# A minibinder on the surface of a CBS domain-containing protein

The surface covered on this CBS domain-containing protein ran from a hydrophobic patch between short helices, across a charged centre, to a long C-terminal helix. A 92-residue minibinder with three helices lay over it. Nothing was measured in the laboratory: all structures and binding effects were computational predictions.

Target sequence: MFVDTILHTKGSLVHTMPETATLAAAINALNTHNIGALVITDPAGAIVGILSERDIVRRLGQGAASILDLPIADAMTRDVQTCARDTEIGEVMERMTQFRVRHMPITENGRLLGIVSIGDVVKFKIEQAEREAEDLRGYIAGDNARTDRAH

Starting binder: GDKSKRKSFKHYFLLFQFIKRRKKRYRELADLNKRLLKFLKAFERRAKRKKDDDEEDKKIEKLDNIKKKILPFLDFDDEELEIIDKVMKNDS

Predicted starting complex, target first:
């Protein structure tokens, strides 16, 4: 099972911001779009970082009273872990664990296609398991195939 | 002056919304974790009845990998929760 499946289910929408924008603007974007991370790009559109809710929480814990006026560059993660359409979900999970990240941009030939979160992966796996459980119930109840499973 | 005071209120409002959303997301991830664990247990029980099915064994291995490697990552770091609590209480 591949990241491409998540792209087709979730869609390819990904929110970006420049590293010169303020943390206040970033928080406003996270709140407005109800998302957990922003991909940070340079003027040419290249990925230069990722800013997550976790990054902001860590910055708040360092005690800066006016951190919201700081640029995104001061809080973003620069070592961005990315994946491709043909990356298996098991590999995404392993890399999220290994690199301690909850979001991975999806790229193809340097182009940003979308973003996958750990919540997306878990939700997709739960939905897959629910579908398989429904199929198994139908198999066990074979005599009811004509009437009880018509939905 | 007045601009500084209004900027401070807007920033407090943004932080309040952010913290509220972060706490809600934490609870949603914890609930998702419980659901996944429940399905993993049910799936393991069925696989024990189908010991000769290699495809079910591969699925169980992948789900067990989720359980061991990702479920702890879905919980908030205790340090993050402490920071959030301090920010919420630092209105005095």
């Amino acid at each position: 099972m591949f990241v491409d499946t998540i792209l087709h289910t979730k869609g390819s929408l990904v929110h970006t911001m420049p590293e010169t924008a303020t943390l206040a603007a970033a928080i406003n974007a996270l709140n407005t779009h109800n998302i957990g991370a922003l991909v940070i790009t340079d003027p040419a559109g290249a990925i230069v970082g990722i800013l997550s809710e976790r990054d902001i929480v860590r910055r708040l814990g360092q005690g800066a009273a006016s951190i919201l006026d700081l640029p995104i560059a001061d809080a973003m993660t620069r070592d961005v872990q990315t994946c491709a359409r043909d990356t298996e979900i098991g590999e995404v999970m392993e890399r999220m664990t290994q690199f301690r990240v909850r979001h991975m941009p999806i790229t193809e030939n340097g182009r940003l296609l979308g973003i996958v979160s750990i919540g997306d992966v878990v939700k997709f796996k739960i939905e897959q398991a629910e579908r398989e459980a429904e199929d198994l119930r139908g198999y066990i109840a074979g005599d009811n195939a004509r009437t009880d499973r018509a939905h | 002056g007045d601009k500084s005071k209004r900027k401070s209120f807007k920033h407090y409002f943004l932080l309040f919304q952010f913290i509220k959303r972060r706490k809600k997301r934490y609870r949603e991830l914890a609930d998702l974790n419980k659901r996944l664990l429940k399905f993993l247990k049910a799936f393991e029980r069925r696989a024990k009845r189908k010991k000769d099915d290699d495809e079910e064994d591969k699925k169980i291995e992948k789900l067990d990998n989720i359980k061991k490697k990702i479920l702890p990552f879905l919980d908030f770091d205790d340090e993050e929760l402490e920071i959030i609590d301090k920010v919420m209480k630092n209105d005095s």

Each mutant was compared with the parent, the best design up to that point. Edits always refer to the binder.

## The hydrophobic patch and charged centre

The first mutant carried H11L, replacing a first-helix histidine that rested against target Leu68. It scored below the parent, and the model could no longer place it reliably. Leucine might seem a natural partner for leucine, but histidine's flat, polar ring may have suited this edge of the patch better.

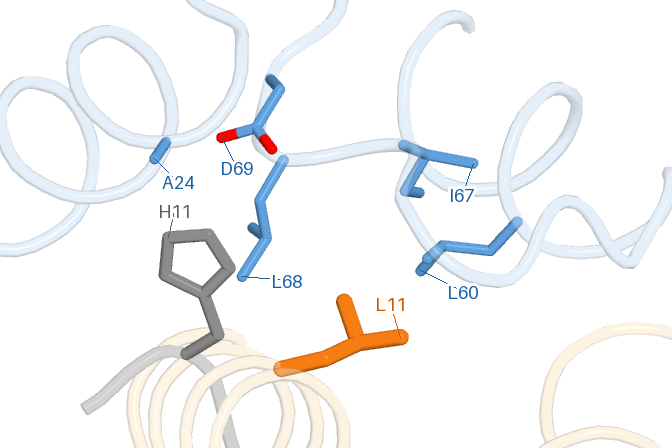
H11L near target Leu60, Leu68 and Asp69, with the old side chain in gray, the new one in orange and target residues in blue. In every panel, a dashed line is a polar contact in that particular model; the text counts only contacts that most of the models share.

K59H, I70V and E80H came together. Binder Lys59 had no stable partner, Ile70 touched target Met93, and Glu80 lay against target Val57 while forming salt bridges with Arg54 and Arg102. This mutant was less likely to bind, by the model, and its position was uncertain. Losing the acid was a plausible cause, though no edit was isolated.

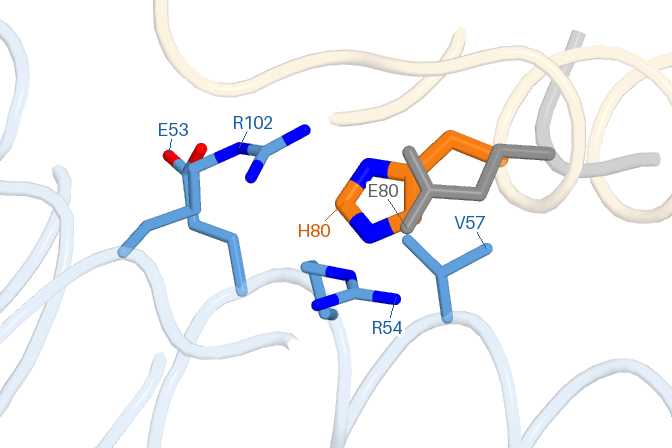
E80H beside target Arg54, Val57 and Arg102.

Next came L14M, L36V and F73I. Binder Leu14 met target Ala24 and Asn28, Leu36 met Ile126, and Phe73 nestled among Met96, Arg100, Val101, Arg102 and Ile118. The modelled interface deteriorated, leaving no dependable pose. The smaller, β-branched replacements may have left gaps.

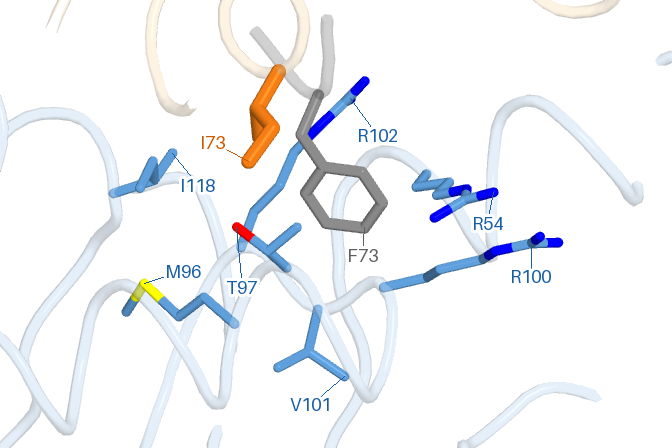
F73I among target Met96, Val101, Arg102 and Ile118.

## The C-terminal helix and the patch

E56Y replaced a second-helix glutamate with no lasting hold on the target. The mutant scored level with the parent and was not kept. The tyrosine reached target Leu136, and binder Asp53 gained a hydrogen bond to target Tyr139, but added contact alone brought no advantage.

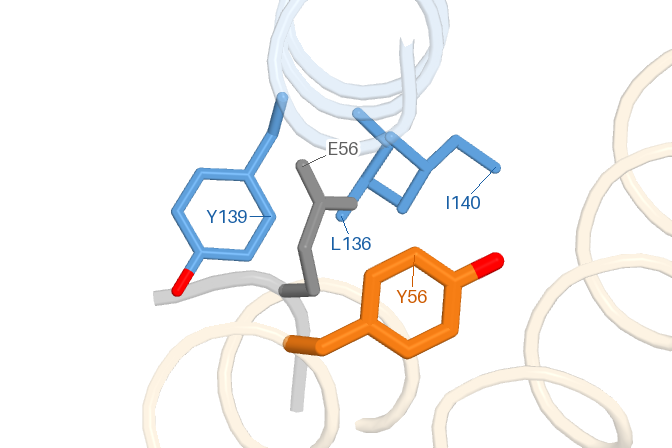
E56Y near target Leu136, Tyr139 and Ile140, with the old binder laid onto the new pose.

L15A shortened a leucine that leaned on target Leu60 and Leu68. By the model, binding became less likely, with no trustworthy placement. Alanine probably left this hydrophobic surface uncovered.

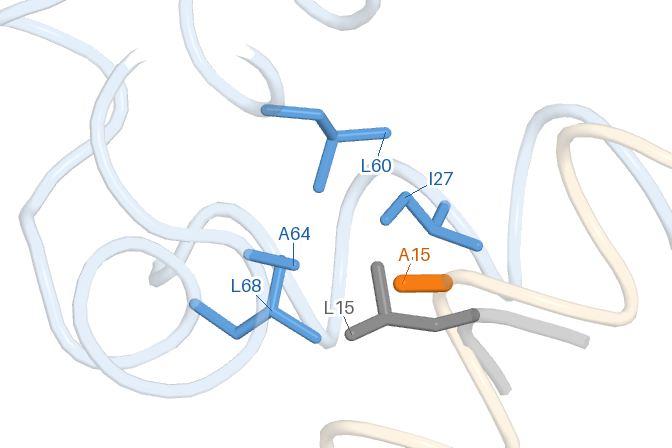
L15A facing target Ile27, Leu60 and Leu68.

K7R, F39Y and I70Q altered a salt bridge to target Asp69, a ring against Ala129 and Glu130, and the contact with Met93, respectively. The mutant scored below the parent and found no settled pose. A polar glutamine facing methionine may have been costly, but the other edits could also have contributed.

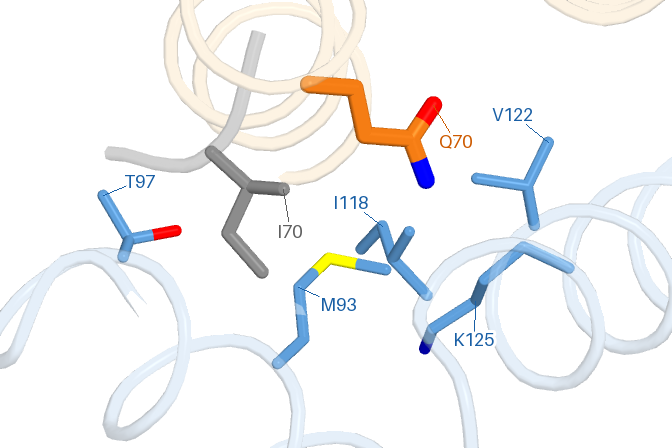
I70Q near target Met93, Ile118 and Val122.

F18M, E56Y and K69H followed. Binder Phe18 sat against target Ile27, Glu53, Ile56 and Val57, Glu56 was unengaged, and Lys69 paired with target Glu94. The modelled interface improved, and this mutant became the parent. Met18 kept the ring's partners except Val57 and added a backbone hydrogen bond with target Asn31. Tyr56 covered target Leu136 and Ile140, while His69 touched Met93 and Glu94 without the salt bridge. Flexible methionine may have seated the helix better. Since E56Y alone had been neutral, the gain probably needed at least one of its companions.

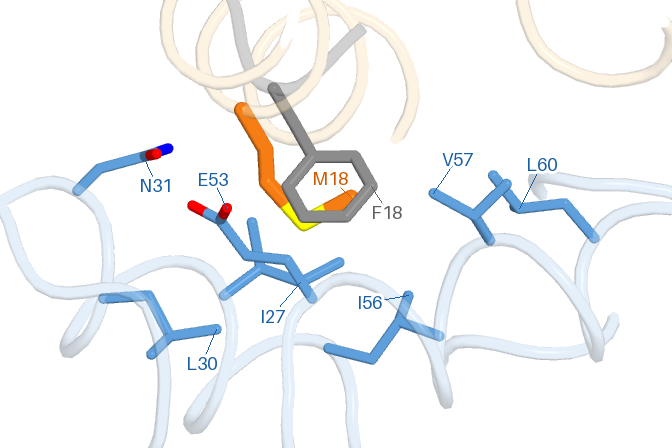
F18M among target Ile27, Asn31, Glu53, Ile56 and Val57.

## The binder's first and second helices

L74I changed a second-helix leucine that had no stable target contact in this parent. The modelled interface was about as good as before, and the edit was dropped. Isoleucine found no partner either, which may explain the indifference.

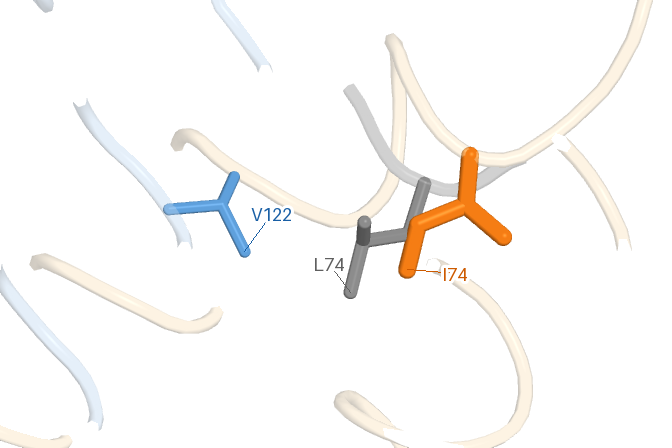
L74I near target Val122.

H11L, L14M and F43A all fell on the first helix. Binder His11 touched target Leu68, Leu14 met Asn28 and made a backbone hydrogen bond with Asn31, and Phe43 covered Ala133 and Leu136. The mutant scored below the parent and could not be positioned with confidence. H11L had already been harmful alone, so the other edits could not be judged.

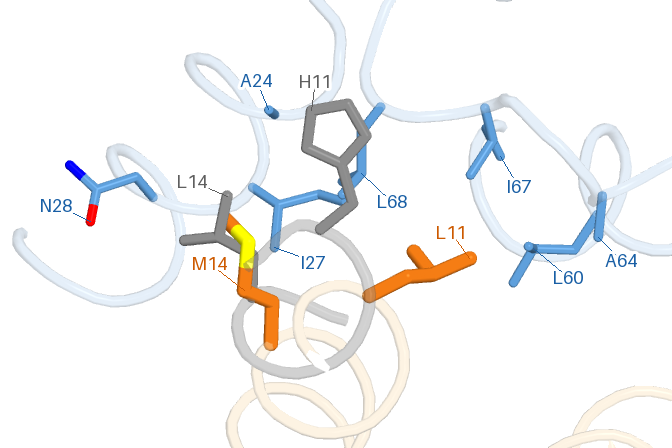
L14M and H11L beside target Ala24, Ile27, Asn28 and Leu68.

Another mutant combined L14F, L15A and F73Q. Binder Leu14 lay by target Asn28 and Asn31, Leu15 by Leu60, and Phe73 by Met96, Thr97, Arg102 and Ile118. It was about as likely to bind as the parent, by the model, and was set aside. In a shifted pose, Ala15 lost contact but Phe14 reached target Ile27 and Leu68, perhaps making up for the missing leucine. Gln73 exchanged hydrophobic packing for hydrogen bonds with target Thr97 and, through backbone, Arg102.

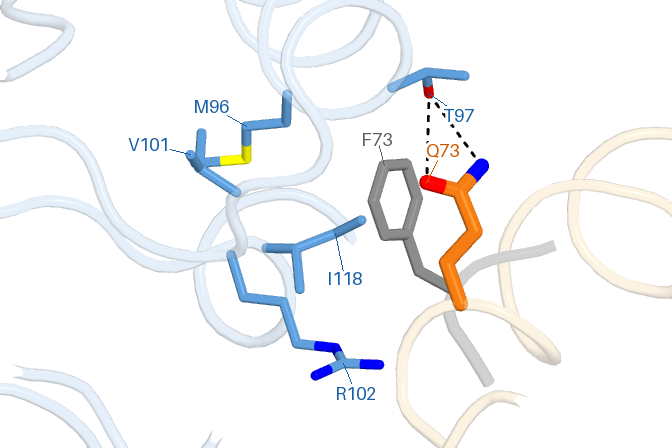
F73Q beside target Met96, Thr97 and Arg102.

K7D, R22P and L74F replaced the lysine paired with target Asp69, the arginine paired with target Glu53, and the unengaged leucine. The modelled interface deteriorated, and no clear pose emerged. Aspartate would face a like charge and proline tends to break helices, so either could have been responsible.

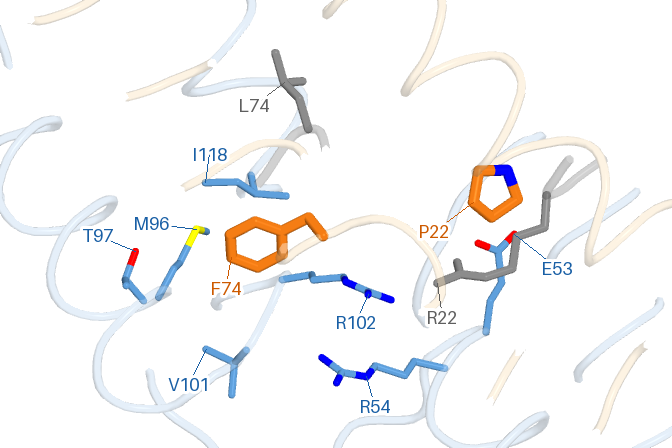
R22P and L74F near target Glu53, Arg54, Arg102 and Ile118.

## Along the target's C-terminal helix

K62Y replaced a lysine that formed a salt bridge with target Glu132. The mutant scored much like the parent, which stayed in place. Tyrosine lay against target Gln128 and hydrogen-bonded to it, apparently an even trade.

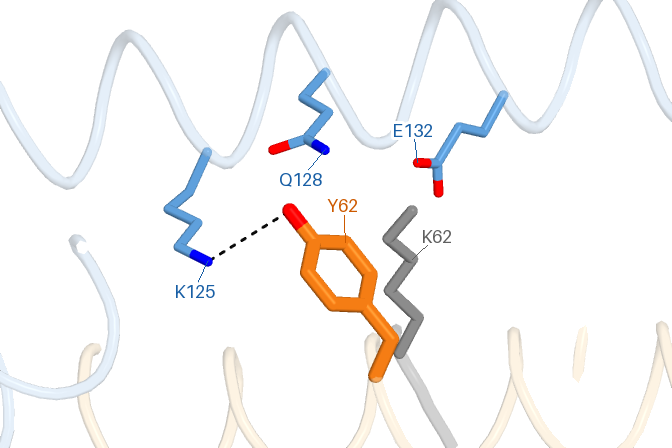
K62Y near target Lys125, Gln128 and Glu132.

L15A, Y56F and E80A trimmed residues touching, in turn, target Leu60, the Leu136–Ile140 pair, and Arg54 and Val57. This mutant was far less likely to bind, by the model, and had no reliable placement. Weakening several separate sites, with no larger residue at position 14 to compensate, may have been too much.

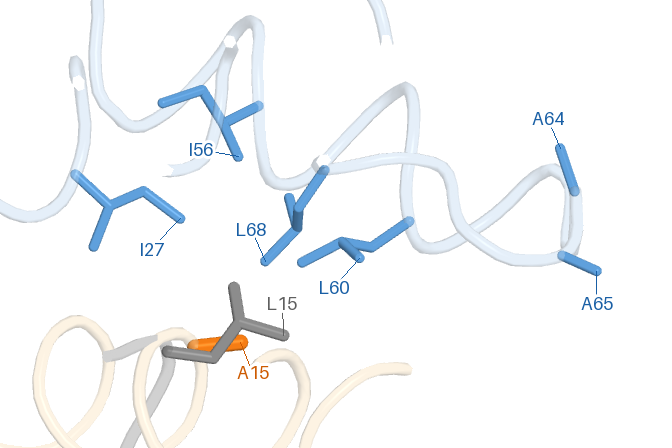
L15A near target Ile27, Leu60 and Leu68.

D53N neutralized a second-helix aspartate that only grazed target Tyr139. The mutant scored far above the parent and replaced it. Asn53 itself held no stable contact. Elsewhere, binder Leu29, Asn33 and Leu36 gained contacts with target Lys123, Ile126 and Glu130, respectively, while Phe39 left Ala133 and Phe43 left Leu136. Removing a charge from an acidic stretch of the binder may have helped it settle, but the contacts did not explain so large a gain.

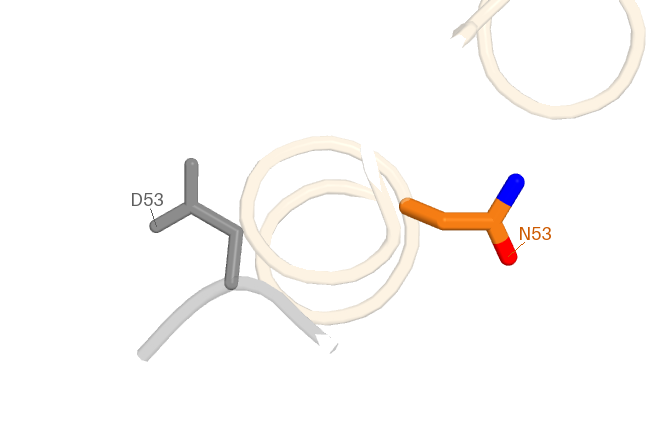
D53N, with the old binder laid onto the new pose and no target residue close enough to be drawn.

## Around the target's Arg54 and Arg102

F73H, F76R and E80N came next. Binder Phe73 filled the site between target Met96, Arg102 and Ile118, Phe76 brushed Val57 and Arg102, and Glu80 bridged to Arg54 and Arg102. The modelled interface deteriorated. The pose moved, His73 kept only part of the packing, Asn80 lost the salt bridges, and Arg76 approached target Arg54 and Arg100. Removing an acid and adding a base probably suited this positive surface poorly.

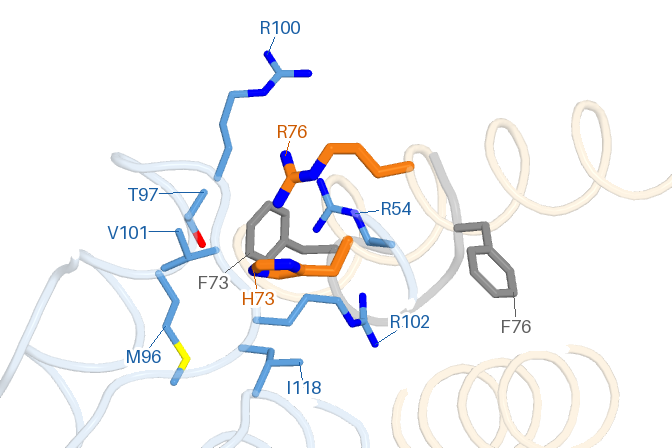
F73H and F76R near target Arg54, Met96, Arg100 and Arg102.

D52K, F73I and L74F changed the aspartate against target Ile140, the same phenylalanine, and a leucine that now touched target Ile118, Gly119 and Val122. The mutant scored far below the parent. In the altered pose, Lys52 and Phe74 had no steady partners, and Ile73 touched only target Ile118 and Val122. Disrupted packing at the end of the second helix was a likely cause, although the charge reversal could not be excluded.

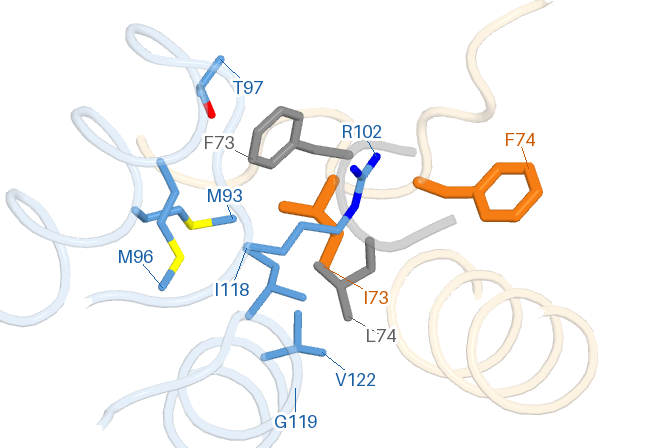
F73I and L74F near target Met96, Arg102, Ile118 and Val122.

R22A removed an arginine that paired with target Glu53 but also sat near the like charge of target Arg102. The modelled interface held about even, and the parent was retained. Alanine scarcely reached Glu53, while binder Asp77 gained a salt bridge with target Arg58. The lost attraction may have been offset by this and by relief from repulsion.

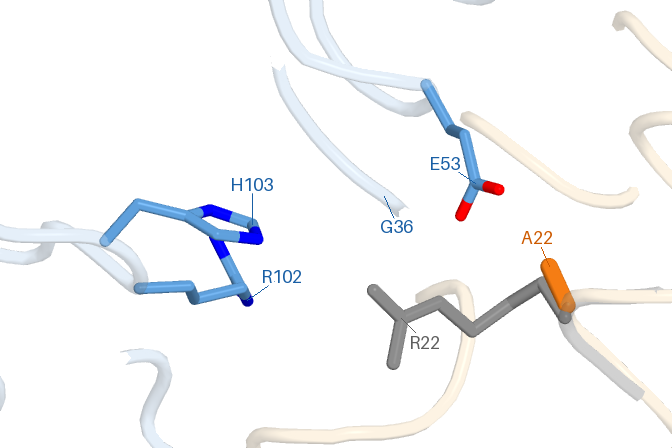
R22A near target Glu53 and Arg102.

## The whole interface

The best design carried F18M, D53N, E56Y and K69H. It scored far above the starting binder, with a confidently predicted interface.

Final binder: GDKSKRKSFKHYFLLFQMIKRRKKRYRELADLNKRLLKFLKAFERRAKRKKDNDEYDKKIEKLDNIKKHILPFLDFDDEELEIIDKVMKNDS

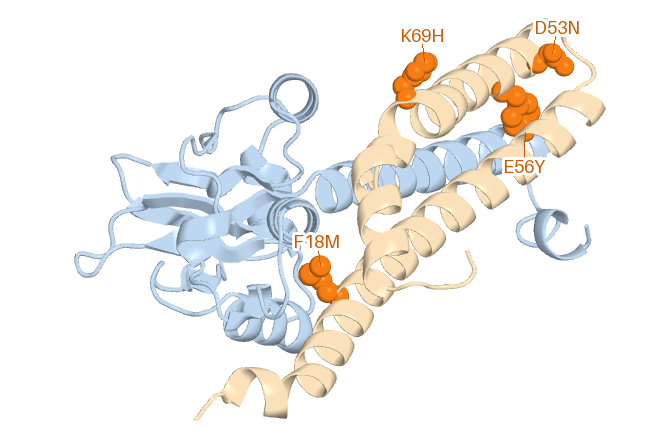
The final complex, with the target in pale blue, the binder in pale orange and side chains that differ from the start as orange spheres.

The predictions favored covering the target's Ile27, Leu60 and Leu68 patch with binder His11, Leu14 and Leu15, with Met18 alongside. Binder Arg21, never edited, supplied hydrogen bonds around target Asn31 and a salt bridge to Glu53, whereas Arg22 was dispensable. The target's C-terminal helix was met largely by nonpolar or aromatic side chains, including Leu29, Leu32, Leu36 and Tyr56, and neutral asparagine was strongly preferred to aspartate at binder position 53.

In the centre, the predictions favored Phe73 and Leu74 against target Ile118, although glutamine at 73 was tolerated in one combination. They also favored acids, such as Glu80, facing target Arg54 and Arg102. The changes to avoid were leucine at 11, shrinking Leu15 without compensation and, on evidence from combined edits only, proline in the first helix or making the binder more positive opposite the target's arginines.